The target is a probable acetyltransferase from bacteria.

Target sequence: MLEIDGLELMGENVKSKLKSCGENVTIYPMAKIAFPHTVEIAANAKIRDFAFIFAGEGVKIGEYSDIQPHTVIWGGGKTIIGDRVSTGPGTVFLSQTYSHKTPGRKMVDGMGDEQSEILGGVLEVGNDVYIGANSTIMPVKIGEGCVIGAGSFVGKDCEPWGIYVGSPAKRVGERDR

Starting minibinder: DLEAQLEEMREWLRMMQQRYEKLQRMVQQIENSDDDPEEKEEQVEFIRAALANMQNKMREMEKEIQQLERQLRQQ

Every structure and binding outcome here is computed, and none has been measured.

## Step 1: Glu39

Q: The binder's Glu39 forms a salt bridge with target Lys156. Is changing glutamate 39 to methionine predicted to harm binding?

A: No, it is neutral. Methionine rests against Lys156 without pairing charges, suggesting the bridge is dispensable. The starting design remains the incumbent, the best so far and the basis for the next substitution.

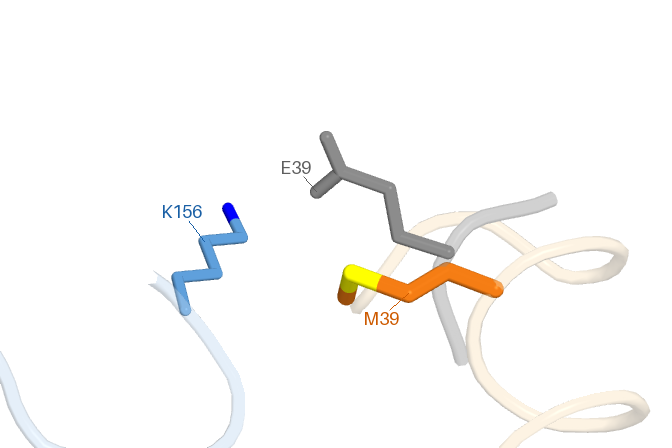
Glutamate 39 to methionine beside target Lys156, with the old side chain gray, the new one orange and the target blue. Here and below, any dashes link polar atoms that lie close in one sampled model; the text counts only contacts that most of the models share.

## Step 2: Phe46

Q: Binder Phe46 nestles among target residues including Leu94, Thr97, Leu119, Met138 and Pro139. Does phenylalanine 46 to methionine give better predicted affinity than the incumbent has?

A: No, far poorer, and phenylalanine stays. The binder can no longer be placed reliably on the target. A flexible chain probably cannot fill this largely nonpolar pocket as the ring does.

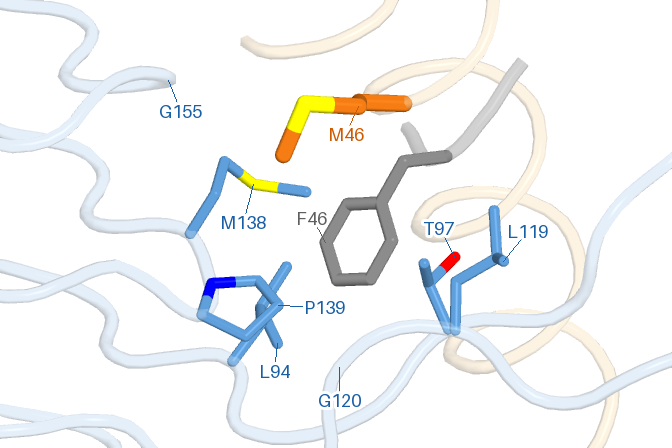
Phenylalanine 46 to methionine, with target Leu94, Thr97, Leu119, Met138 and Pro139.

## Step 3: Leu68

Q: Binder Leu68 grazes target Met1 and Leu2. What does leucine 68 to serine do to modelled binding?

A: It leaves binding about the same, so the incumbent stands. Serine makes no lasting contact, and such a marginal position probably had little to lose.

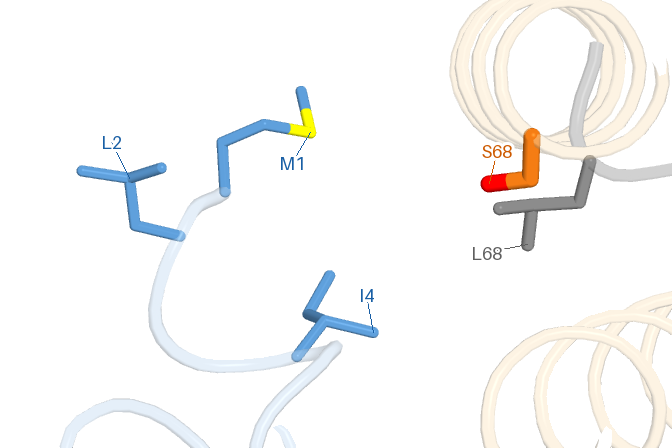
Leucine 68 to serine, with target Met1, Leu2 and Ile4.

## Step 4: Leu2

Q: The binder's own Leu2 has no consistent contact with the target. Is leucine 2 to valine expected to be deleterious?

A: No, it is neutral and is not kept. Valine also stays off the target, which likely explains the result, although a few contacts shift elsewhere.

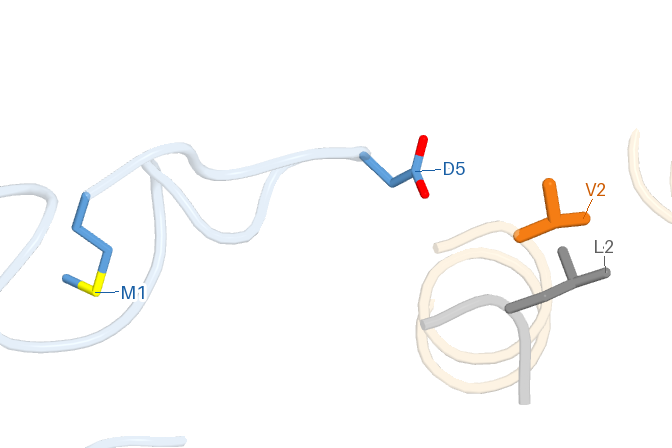
Leucine 2 to valine, with target Met1 and Asp5.

## Step 5: Lys57

Q: On the binder's second helix, Lys57 lies against target Trp74. Does lysine 57 to phenylalanine improve predicted affinity?

A: Yes, and this becomes the incumbent. The ring keeps Trp74 and adds target Ile4 and Phe54, a greasy patch that probably suits it better than a charged chain. Elsewhere, binder Glu8 gains a salt bridge to target Lys32.

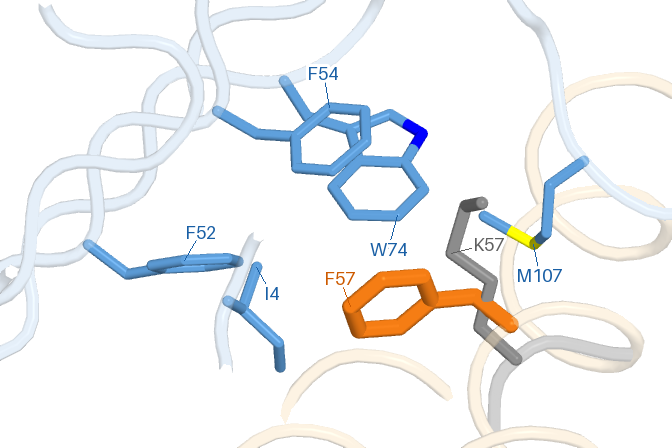
Lysine 57 to phenylalanine, with target Ile4, Phe52, Phe54 and Trp74.

## Step 6: Met15

Q: On the binder's first helix, Met15 touches target Phe50. How does methionine 15 to asparagine affect computed binding?

A: Binding is essentially unchanged, and methionine stays. The shorter, polar asparagine only brushes target Phe50 and His70, so close packing here seems to matter little.

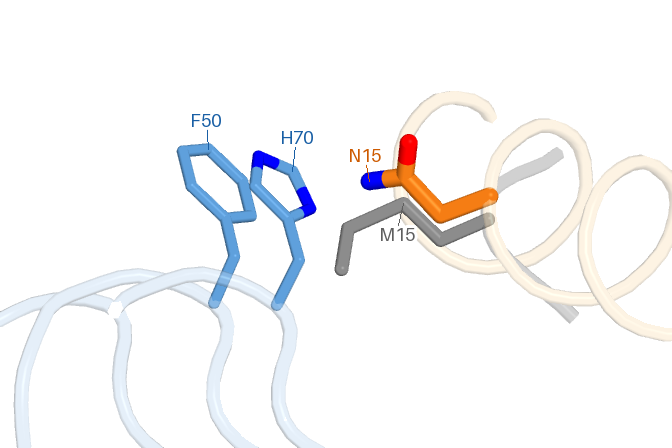
Methionine 15 to asparagine, with target Phe50 and His70.

## Step 7: Glu60

Q: Binder Glu60 leans on target Leu2. Is glutamate 60 to lysine deleterious to predicted binding?

A: No, it is advantageous and joins the incumbent. Lysine has no stable partner at this stage, so its contacts do not explain the gain. Reversing the charge may ease repulsion near target Asp5, whose unfavorable approach to binder Glu64 disappears.

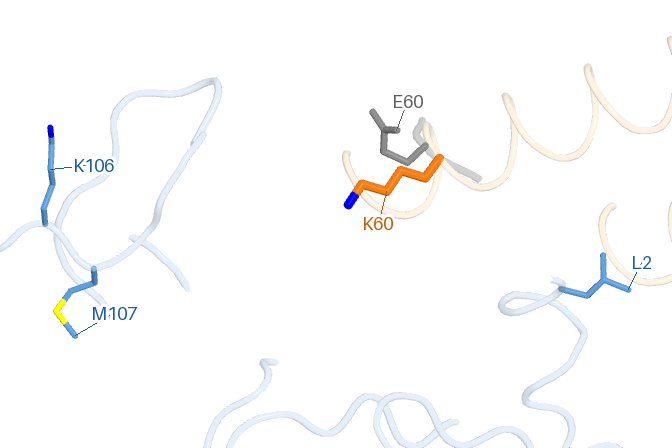
Glutamate 60 to lysine, with target Leu2, Lys106 and Met107.

## Step 8: Ala50

Q: The backbone of binder Ala50 hydrogen-bonds to target Thr97. Does alanine 50 to tyrosine give better modelled affinity?

A: No, poorer, so alanine stays. Tyrosine hydrogen-bonds to the target backbone at Trp74, Ser95 and Gln96, but binder Ala49 loses its hold on Thr97. The bulky ring may wedge the helix away from that loop, costing more than the new bonds return.

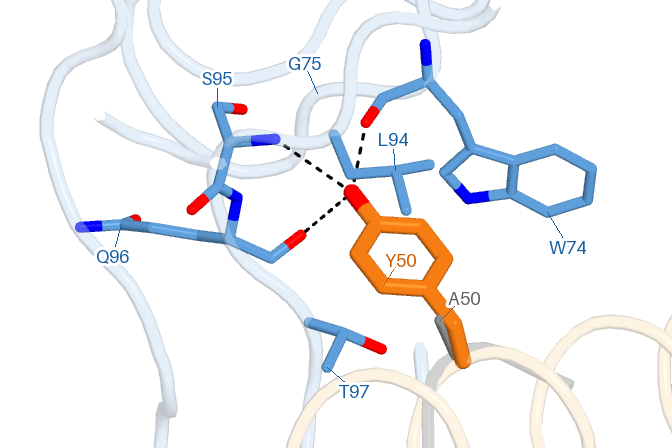
Alanine 50 to tyrosine, with target Trp74, Leu94, Ser95, Gln96 and Thr97.

## Step 9: Phe46

Q: Binder Phe46 still occupies the pocket around target Leu94, Leu119 and Met138. What does phenylalanine 46 to leucine do to predicted binding?

A: It impairs binding severely and is dropped. Leucine retains only Met138, and the binder shifts on the target. Together with the methionine result, this suggests that the pocket needs a broad, flat ring as well as hydrophobicity.

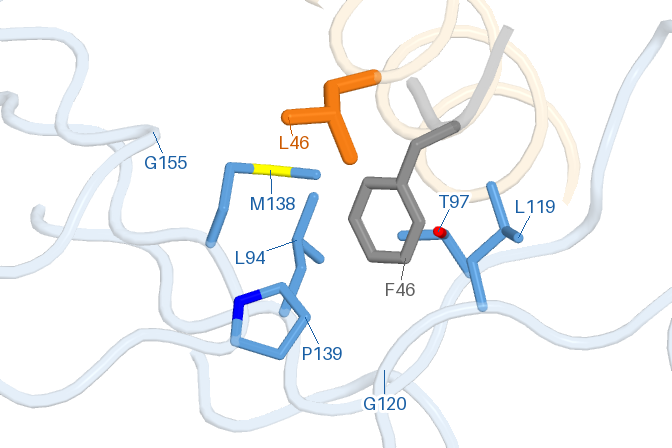
Phenylalanine 46 to leucine, with target Leu94, Thr97, Leu119, Met138 and Pro139.

## Step 10: Ile30

Q: Binder Ile30 sits against target Phe153. Is isoleucine 30 to tyrosine expected to hurt binding?

A: Yes, it is deleterious, and the incumbent holds. Tyrosine keeps Phe153 and reaches target Pro168, but hydrogen bonds from binder Gln29 to target Ser167 and from binder Lys22 to the backbone of target Asn134 vanish. Although others form, the larger ring may unsettle the first helix.

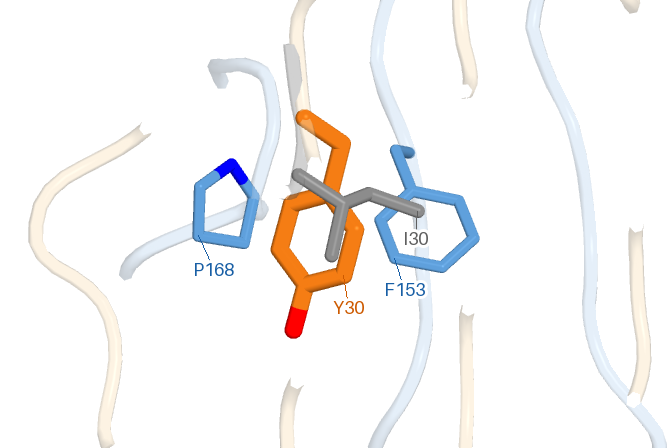
Isoleucine 30 to tyrosine, with target Phe153 and Pro168.

## Step 11: Leu23

Q: Binder Leu23 contacts target Leu94. Does leucine 23 to isoleucine raise computed affinity?

A: No, it is about equal, and leucine stays. Isoleucine meets target Val92 instead, apparently trading one nonpolar contact for a comparable one.

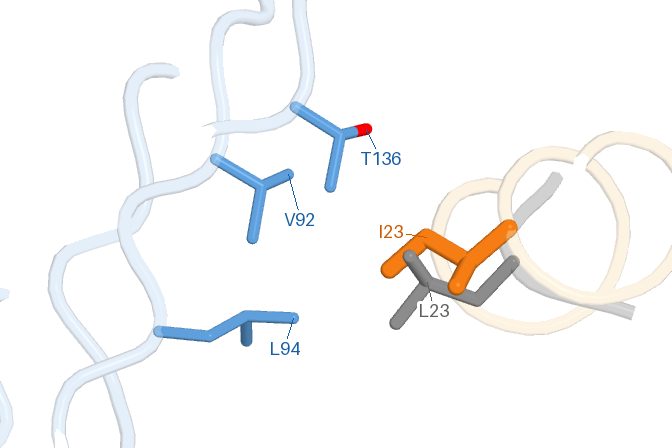
Leucine 23 to isoleucine, with target Val92, Leu94 and Thr136.

## Step 12: Met26

Q: Binder Met26 rests on target Phe153. What effect does methionine 26 to valine have on modelled binding?

A: It enhances binding and is carried forward. Valine keeps Phe153, while binder Leu23 gains contact with target Thr136 and binder Gln29 settles against target Ser167. The compact side chain may let its neighbors sit closer.

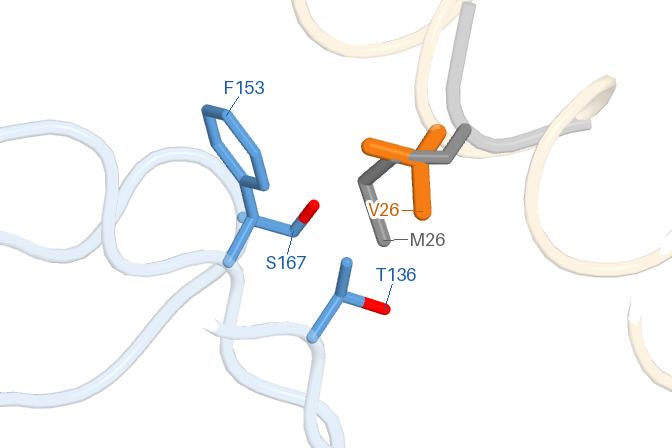
Methionine 26 to valine, with target Thr136, Phe153 and Ser167.

## Step 13: Glu45

Q: Binder Glu45 lies alongside target Lys101 and Leu119. Is glutamate 45 to aspartate predicted to weaken binding?

A: No, it is neutral, and glutamate stays. Aspartate forms a salt bridge with Lys101 but gives up the packing, and the effects plausibly cancel.

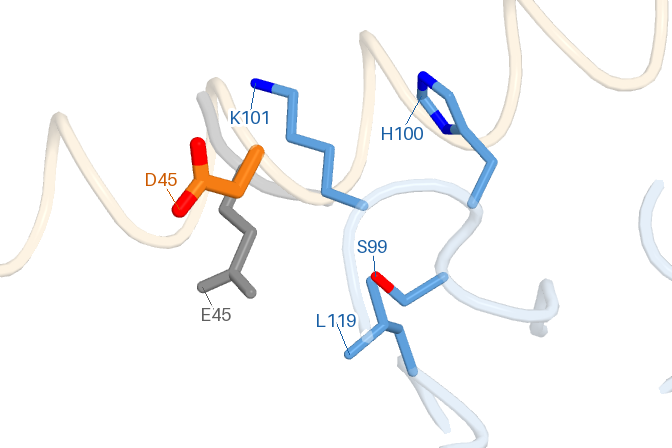
Glutamate 45 to aspartate, with target Lys101 and Leu119.

## Step 14: Lys22

Q: Binder Lys22 hydrogen-bonds to the backbone of target Asn134. Does lysine 22 to glutamine give better predicted affinity than the incumbent has?

A: Yes, better, and it is adopted. Glutamine hydrogen-bonds to the target backbone at Gly90, Asn134 and Ser135, and also to Thr136. Its amide both donates and accepts hydrogen bonds, which probably suits this polar site better than lysine's donor-only tip.

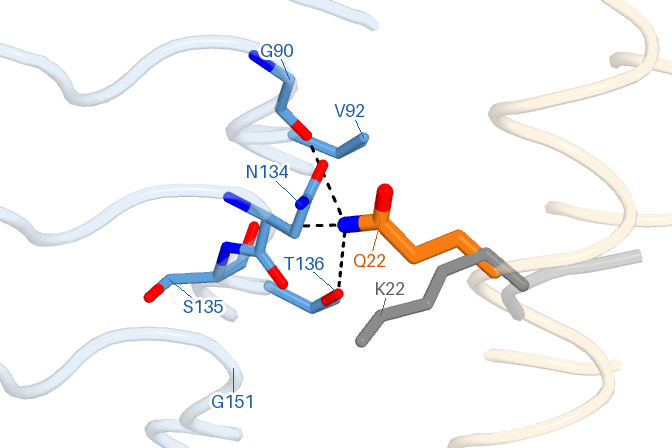
Lysine 22 to glutamine, with target Gly90, Asn134, Ser135 and Thr136.

## Step 15: Met61

Q: Binder Met61 touches target Ile4. What does methionine 61 to leucine do to computed binding?

A: It leaves binding much the same and is not kept. Leucine also reaches Ile4, so either nonpolar chain seems adequate.

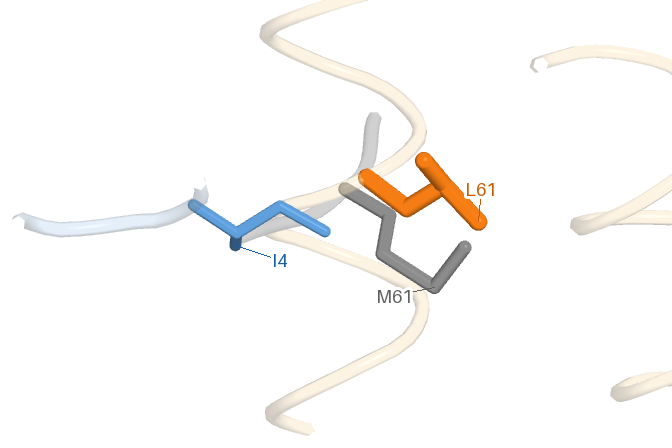
Methionine 61 to leucine, with target Ile4.

## Step 16: Gln43

Q: Binder Gln43 lies against target Met138 and Phe153. Is glutamine 43 to tryptophan deleterious to modelled binding?

A: No, it is neutral, and glutamine stays. Tryptophan spreads over target Phe153, Gly155, Lys156 and Pro168 and hydrogen-bonds to the Gly155 backbone, but loses Met138. The contacts do not make clear why the wider footprint brings no gain.

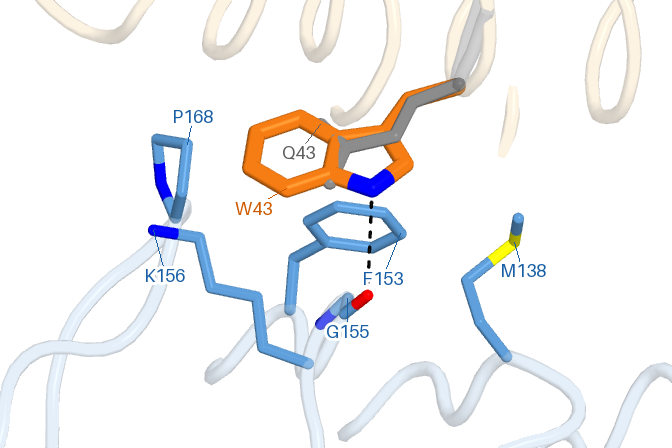
Glutamine 43 to tryptophan, with target Met138, Phe153, Gly155, Lys156 and Pro168.

## What the target wants

The best design combines lysine 57 to phenylalanine, glutamate 60 to lysine, methionine 26 to valine and lysine 22 to glutamine. Its interface is confidently modelled, and it is predicted to bind far better than the starting design.

Final sequence: DLEAQLEEMREWLRMMQQRYEQLQRVVQQIENSDDDPEEKEEQVEFIRAALANMQNFMRKMEKEIQQLERQLRQQ

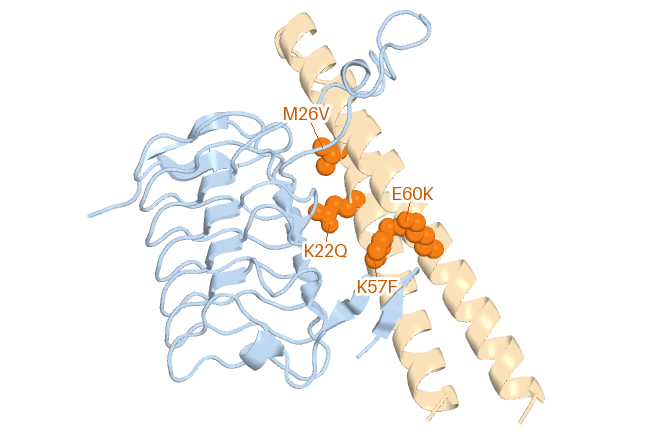
The final complex, with the target pale blue, the binder pale orange and the substituted side chains as orange spheres.

The predictions favor aromatic anchors on the binder's second helix: Phe46 in the pocket around target Leu94, Leu119 and Met138, and Phe57 against target Ile4, Phe52, Phe54 and Trp74. They also prefer lysine to glutamate at position 60, which in the final model forms a salt bridge with target Asp5. On the first helix, they favor a compact valine at 26 beside target Phe153, and a glutamine at 22 that hydrogen-bonds to the backbone around target Asn134.

They disfavor replacing the Phe46 ring with methionine or leucine, and putting a bulky tyrosine at binder position 30 or 50, where new contacts come at the expense of existing ones. The substitutions tried at binder positions 2, 15, 23, 39, 43, 45, 61 and 68 make little predicted difference.